Minibinder mutations against a Bacillaceae DUF4367 domain-containing protein

The target was a DUF4367 domain-containing protein from Bacillaceae.

Target sequence: MKRLFVLFVILFLGACGNGGTSSSLEDFDNSNLKEDLKEEAFQSELPTKMPFEVKEATFTPTPGEQREVMQTFQFDGVDGQLMDLKTNSGEVHFSGTDNEEQVEIGNNEGTFGKTENGSLSLHWEDGDLTYHLMANGDEITKEELIETATSFE

Starting binder sequence: QKIHIIVIIYDGVVIFVFSPDEDGKISFYIEHKGKPFLYVSVDEEEFEEAKKKYGLNEIMDEIFDLIREIKENRSEELFKKLAELVKKAN

Predicted starting complex, target first:
């Protein structure tokens, strides 16, 4: 009796929540951002999969002399999702998140943390670059963030 | 040129401190809620010009004074105070 009622509810929610049940990262074409970086001091790797359909992806150069050591990218989703990427050339030290944990990102190790306001933070090193993803934890899961990082090329 | 970057993440505020290994300018870049809040070099001349341009009220004036203090004596307490002022200013 209760299982039949739960199945009925799942069928109704299935019509509303269809896209969230699988490893549901969307393919993302990073070629326009790669083109934006051609003349920059270094060539950040970028995601090839995103946890949402991207409406707009933007590269913003860092002001002044720091342009050669930090690149900023913003990914705006069609449903108002937001993800921020910072890529740094140089030695980077992170502080300020509590209860940090080590996670696997392909063959690399990364550091995952969560802020008091529910933002997710993931940073890792690959070569001479340090990558830092931030996203809203209400919209994106820890696992989705890690899978996004794993998709970088 | 080797550069050290310190990233402080505090409750929706992200503070970047860029410190070259050699004689060079220390710079602060501050974001709040994922948006640029302030970029300033702590070189004396450029810092005073930025303070004149952006230090338009008591909170912003206090932010500039605190950035100068952090250049001299970095501490977790000072970074937290800076982040709280950024939240109040925005």
């Amino acid at each position: 009796m209760k299982r039949l009622f739960v199945l009925f509810v799942i069928l109704f929610l299935g019509a509303c929540g269809n896209g969230g049940t699988s490893s549901s990262l969307e393919d993302f074409d990073n070629s326009n951002l790669k083109e934006d970086l051609k003349e920059e001091a270094f060539q950040s790797e970028l995601p090839t999969k995103m946890p949402f359909e991207v409406k707009e992806a933007t590269f913003t150069p860092t002001p002044g002399e720091q342009r050669e050591v930090m690149q900023t990218f913003q990914f705006d989703g069609v449903d108002g999702q937001l993800m921020d990427l910072k890529t740094n050339s140089g030695e980077v030290h992170f502080s300020g998140t509590d209860n940090e944990e080590q996670v696997e990102i392909g063959n690399n190790e990364g550091t995952f943390g969560k802020t008091e306001n529910g933002s997710l933070s993931l940073h890792w090193e690959d070569g001479d670059l340090t990558y830092h993803l931030m996203a809203n934890g209400d919209e994106i899961t820890k696992e989705e963030l890690i899978e996004t990082a794993t998709s970088f090329e | 040129q080797k550069i050290h970057i310190i990233v402080i993440i505090y409750d929706g505020v992200v503070i970047f401190v860029f410190s070259p290994d050699e004689d060079g300018k220390i710079s602060f870049y501050i974001e709040h809620k994922g948006k640029p809040f302030l970029y300033v070099s702590v070189d004396e001349e450029e810092f005073e010009e930025a303070k004149k341009k952006y230090g338009l009220n008591e909170i912003m004036d206090e932010i500039f004074d605190l950035i100068r203090e952090i250049k001299e004596n970095r501490s977790e307490e000072l970074f937290k105070k800076l982040a709280e002022l950024v939240k109040k200013a925005n």

All structures and binding outcomes described here come from computational prediction, not measurement.

Trial 1 made V7→I/F16→Q/F18→L in the starting binder. V7, in the first strand, formed backbone hydrogen bonds with target H93 and S95 and lay against F94. In the second strand, F16 touched target M70 and K86, and F18 touched Q66, V69 and M70. Computed binding went down, and the starting design remained the parent. I7 added a contact with target V92, Q16 left K86 and hydrogen-bonded to Q66, and L18 exchanged M70 for E65. Giving up both aromatic rings may have left the greasy M70 poorly covered, although no mutation was isolated.

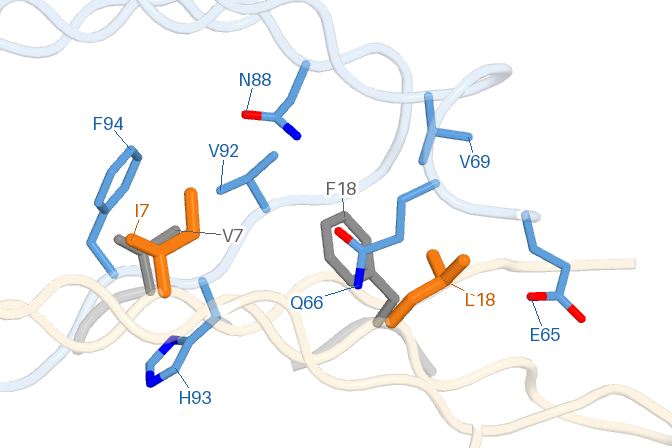
Binder V7→I and F18→L near target Q66, V69, V92 and F94, with old side chains in gray, new ones in orange and target residues in blue. Only one of the repeated predictions is pictured each time, with dashes for its possible hydrogen bonds; some don't hold up in repeat predictions, and the text doesn't count them.

Trial 2 combined I5→R/I6→V/E31→D. I5 rested on target N88 and V92 and paired its backbone with E91 and H93, I6 grazed H93, and E31 in the third strand formed a salt bridge with K86. The result was a large predicted loss. D31 kept the bridge and V6 stayed marginal, but R5 left N88 and V92 for V69 and the backbone of S89 and E91. Binder I3 also lost its backbone bond to E91. The arginine probably disturbed the pairing between binder and target strands.

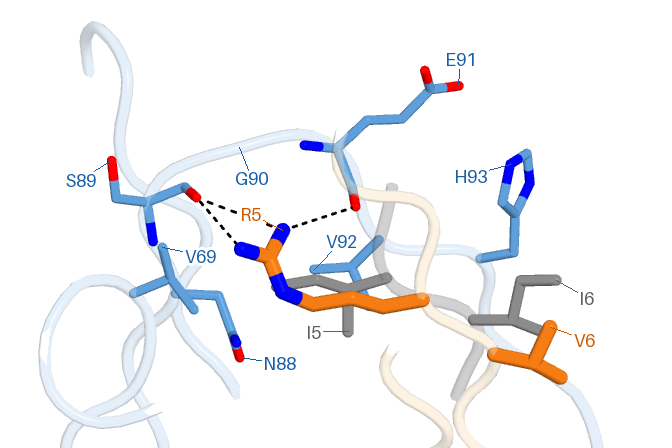
Binder I5→R and I6→V with target V69, N88, E91, V92 and H93.

Trial 3 changed only V7→F, at the valine lying against target F94. Predicted binding fell. F7 kept the backbone bonds and reached target V92 and H132 as well, while binder I9 shifted from H132 to T115. The ring may have crowded a space better suited to valine, so touching more of the target brought no benefit.

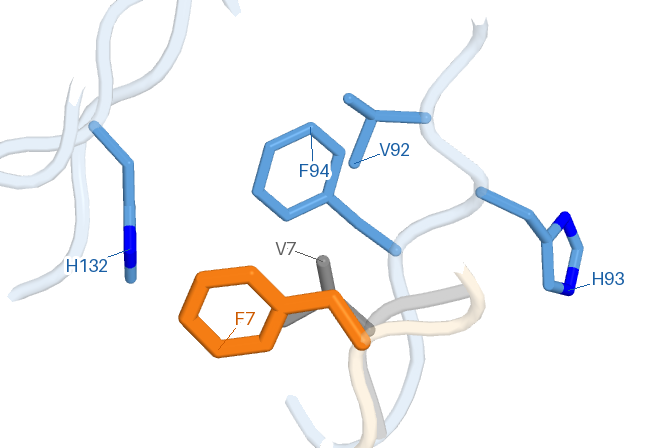
Binder V7→F among target V92, H93, F94 and H132.

In trial 4, F18→V replaced the ring that spanned target Q66, V69 and M70. Computed binding dropped sharply. V18 reached only Q66, and the binder's first strand lost hydrogen bonds from H4 to target E91 and from I9 to S95. A large hydrophobic side chain here seemed to cover V69 and M70 and help seat the whole sheet.

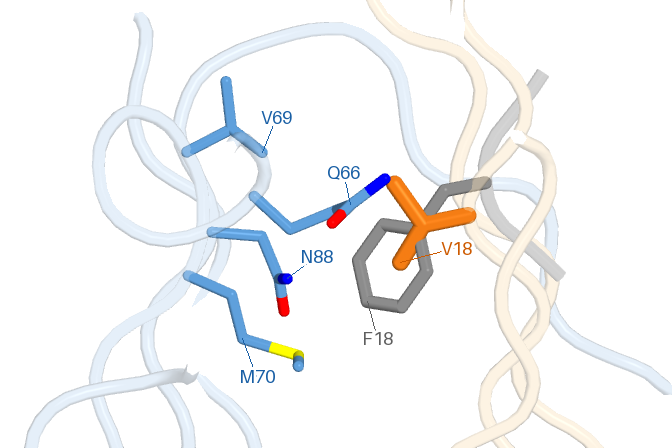
Binder F18→V beside target Q66, V69 and M70.

Trial 5 paired F16→Y/E22→G. F16 lay on target M70 and K86, while the loop residue E22 had no consistent target contact. Predicted binding was essentially unchanged, and neither mutation was kept. Y16 touched the same residues as phenylalanine, and G22 stayed out of contact. The ring apparently did the work at position 16, with room for an added hydroxyl.

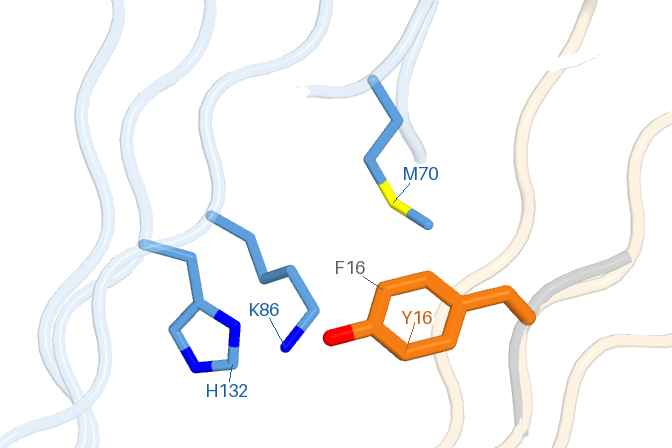
Binder F16→Y with target M70, K86 and H132.

Trial 6 tested Y39→W in the fourth strand, where the tyrosine leaned on target P63 and Q66. Computed binding held level, so the parent stayed. W39 retained Q66 and traded P63 for T62 and M70. The larger ring seemed to swap one patch for another of similar value.

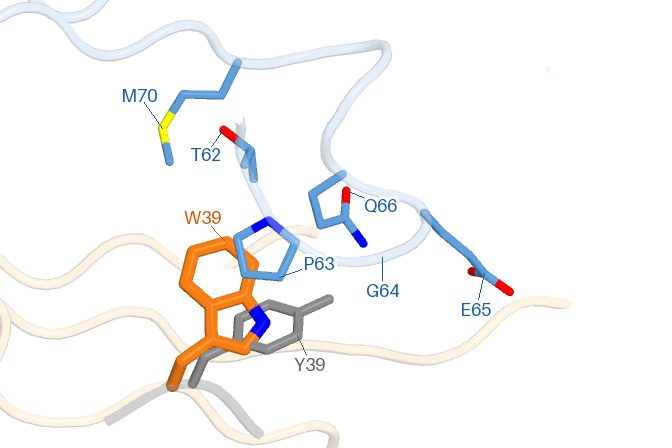
Binder Y39→W near target T62, P63, Q66 and M70.

Trial 7 introduced I5→L/I8→G. I5 sat against target N88 and V92, and I8 only brushed S95. The pair gave a predicted loss. Both new residues kept the old contacts, which therefore did not explain it. Glycine is a poor strand former and leucine lacks isoleucine's β-branch, so the first strand may have become less firm.

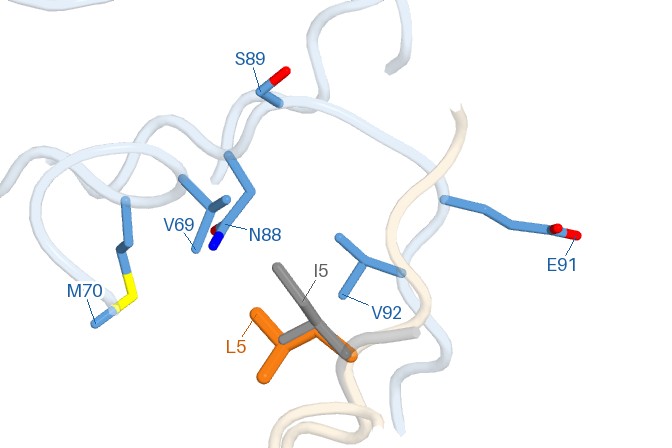
Binder I5→L with target V69, N88, E91 and V92.

Trial 8 made V7→R/Y39→A, replacing the valine on target F94 and the tyrosine on P63 and Q66. Computed binding went far down. R7 hydrogen-bonded to target H132 but brought its positive charge close to K86, and A39 lost Q66 and scarcely reached P63. Charge repulsion and the missing ring could both have contributed.

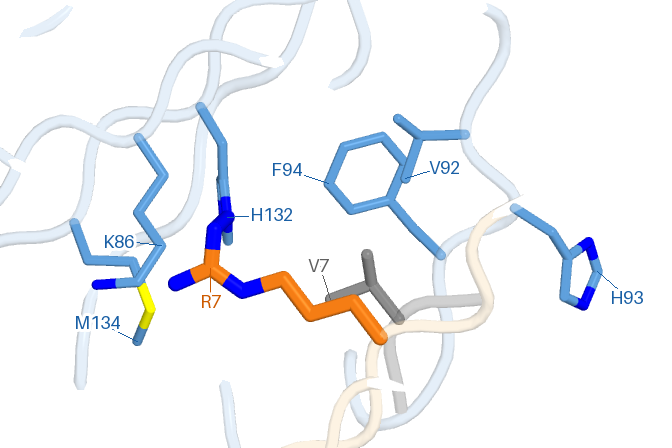
Binder V7→R among target K86, F94, H132 and M134.

In trial 9, I9→N altered the first-strand residue that bonded through its backbone to target S95 and contacted T97 and H132. A predicted loss followed. N9 lost the backbone bond and made only glancing contacts with S95, G96, T115 and M134. Isoleucine's hydrophobic bulk probably held this end of the strand in place.

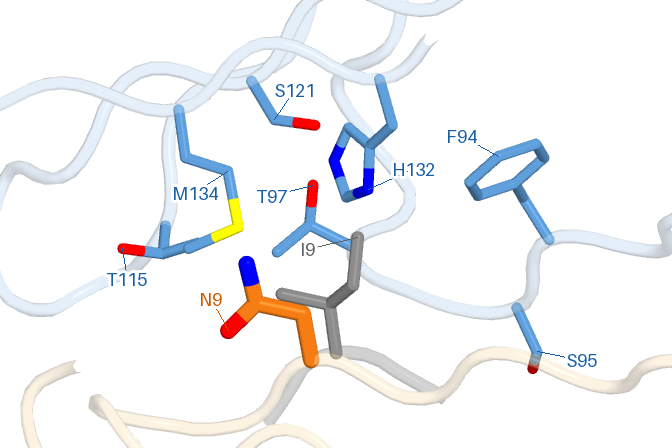
Binder I9→N near target S95, T97, T115, H132 and M134.

Trial 10 combined I5→A/G34→P/Y39→F. I5 touched target N88 and V92, G34 in a loop skimmed Q74 and D84, and Y39 touched P63 and Q66. The predicted loss was large. The binder could not be placed on the target with confidence, so no new contacts could be read. Alanine may have left a gap at position 5, or proline may have strained the loop.

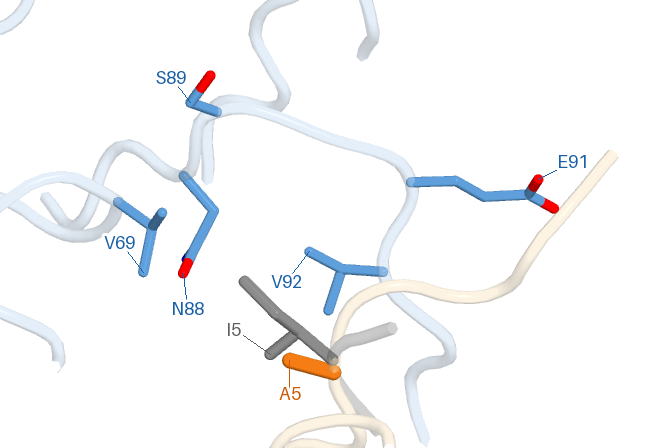
Binder I5→A with target V69, N88, E91 and V92.

Trial 11 made I3→V/I6→Y/F16→Y. I3 touched target V69 and paired its backbone with E91, I6 barely reached H93, and F16 lay on M70 and K86. Computed binding went up, and this design became the parent. V3 and Y16 preserved the old contacts, while Y6 settled against target H93 and binder H4 moved its hydrogen bond from E91 to H93. Since F16→Y had made no evident difference in trial 5, the new ring against H93 was a plausible cause, though it was not tested alone.

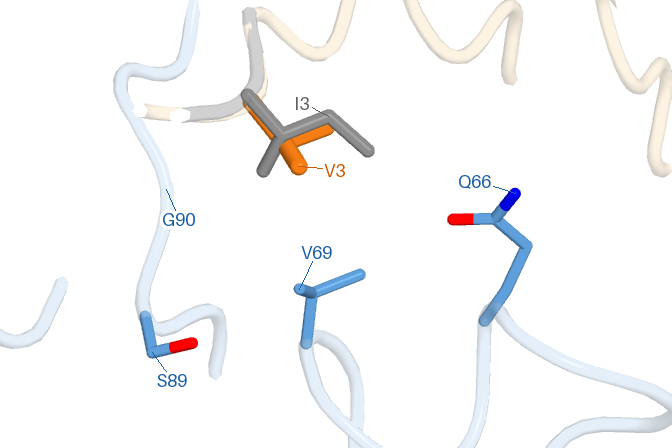
Binder I3→V near target Q66, V69, S89 and G90.

Trial 12 applied V3→I/V7→K to that parent, in which V3 touched target V69 and V7 touched F94. Predicted binding fell steeply. I3 made the same contacts as valine, and K7 kept F94 while adding a hydrogen bond to target H132. As with arginine earlier, a long, positive side chain probably fitted badly beside the hydrophobic F94, and the extra bond did not appear to compensate.

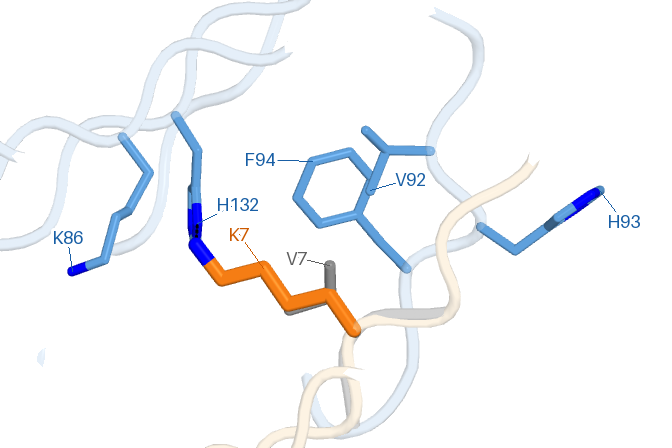
Binder V7→K among target K86, V92, F94 and H132.

Trial 13 tested V3→K alone, at the residue contacting target V69 and the E91 backbone. There was no appreciable change in computed binding, and V3 was retained. K3 kept both interactions, presumably because backbone pairing depends little on the side chain and lysine's hydrocarbon stem could still lie on V69.

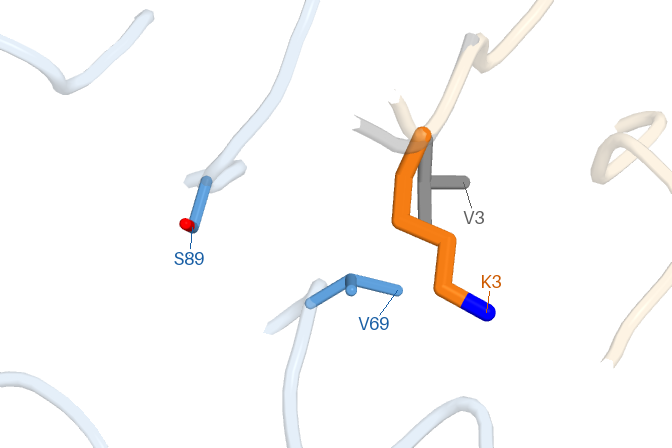
Binder V3→K beside target V69 and S89.

Trial 14 paired I8→H/G12→D. I8 lightly touched target S95, as the loop residue G12 did N117. This produced a predicted gain, and both mutations passed into the new parent. H8 formed a hydrogen bond with S95, while D12 remained at the fringe of N117. A polar partner for the serine may explain the gain, but an effect of D12 on the loop could not be excluded.

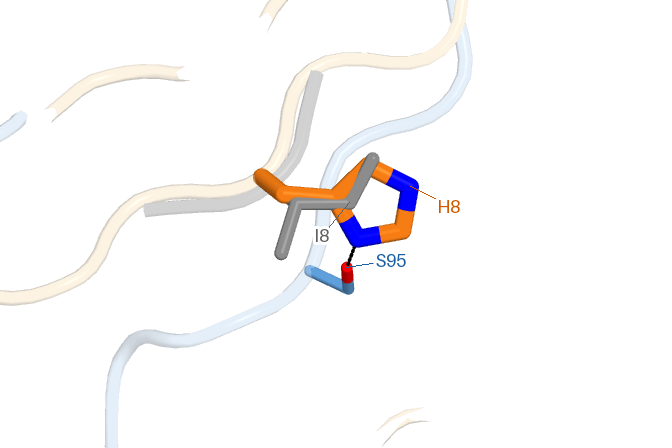
Binder I8→H next to target S95.

Trial 15 made Y6→H/H8→N/F18→Y. Y6 rested on target H93, H8 hydrogen-bonded to S95, and F18 covered Q66, V69 and M70. Computed binding declined, leaving the parent in place. H6 and N8 kept their predecessors' contacts, but Y18 no longer touched M70, and binder H4 lost its hydrogen bond to H93. Leucine and valine at position 18 had also lost M70, suggesting that this contact mattered, though the other mutations may have shared the cost.

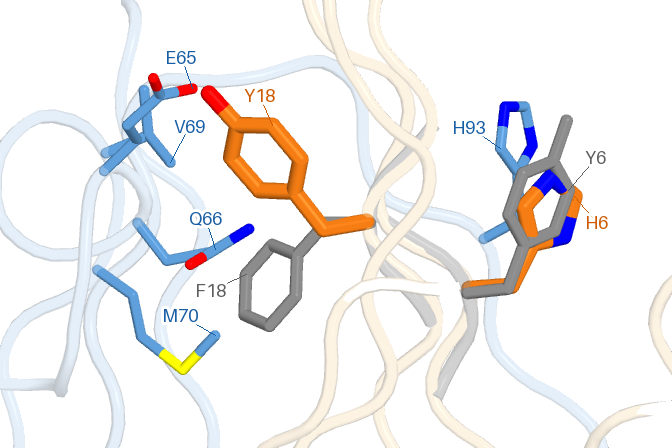
Binder F18→Y and Y6→H with target Q66, V69, M70 and H93.

In trial 16, H4→W replaced a histidine that lay against target E91 and hydrogen-bonded to H93. Predicted binding stayed about the same, and the mutation was dropped. W4 only grazed E91, and binder I5 lost its contact with V92. The histidine's interactions seemed dispensable, although the contacts did not show what, if anything, offset their loss.

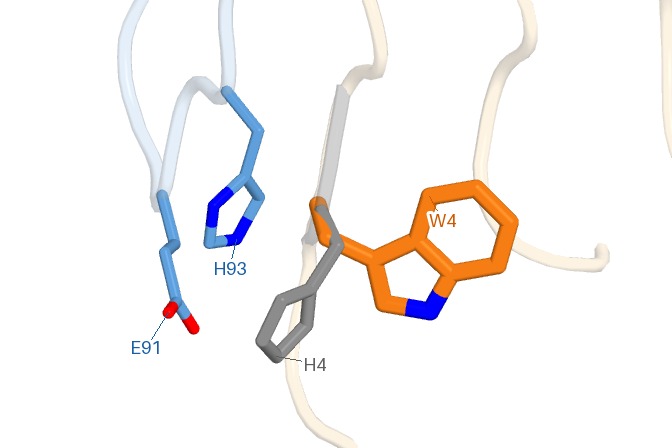
Binder H4→W near target E91 and H93.

Trial 17 tested S27→V in the third strand, where the serine made only faint contact with target Q66. The outcome was a predicted gain, and the mutation was kept. V27 pressed against Q66, and binder Y39 gained a hydrogen bond to the same glutamine, while V3 lost contact with V69. Valine suits a strand and probably filled the space beside Q66 better than serine did.

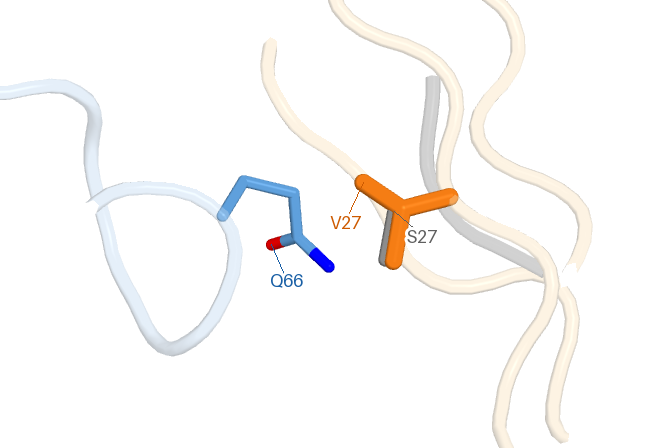
Binder S27→V next to target Q66.

The design from trial 17 was the best overall, carrying I3→V/I6→Y/I8→H/G12→D/F16→Y/S27→V. Its interface was modelled with confidence, and its computed binding was far above that of the starting design.

Final binder sequence: QKVHIYVHIYDDVVIYVFSPDEDGKIVFYIEHKGKPFLYVSVDEEEFEEAKKKYGLNEIMDEIFDLIREIKENRSEELFKKLAELVKKAN

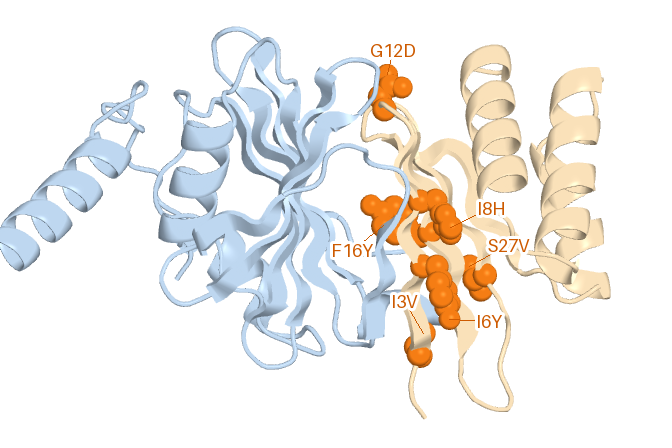
The whole final complex, with the target in pale blue, the binder in pale orange and side chains that differ from the start as orange spheres.

The predictions favored a binder whose first strand paired, through positions 3, 5, 7 and 9, with the backbone of target E91, H93 and S95. The preferred side chains were β-branched and hydrophobic: I5 against V69, N88 and V92, the small V7 against F94, and I9 against T97, H132 and M134. Between them, the best design had an aromatic Y6 on target H93 and a hydrogen-bonding H8 at S95, each gained alongside other mutations. Positions 3 and 4 were more forgiving.

Around the target's Q66, V69 and M70, the predictions favored phenylalanine at binder position 18, phenylalanine or tyrosine at 16, valine at 27, and tyrosine or tryptophan at 39. The binder's E31 kept its salt bridge to target K86 in the final model. The changes to avoid, judging by computed binding, were extra bulk or positive charge at 7, a small polar residue at 9, and anything at 18 that gave up M70. Replacing I5 or putting glycine at 8 also accompanied predicted losses, though only in combination with other mutations.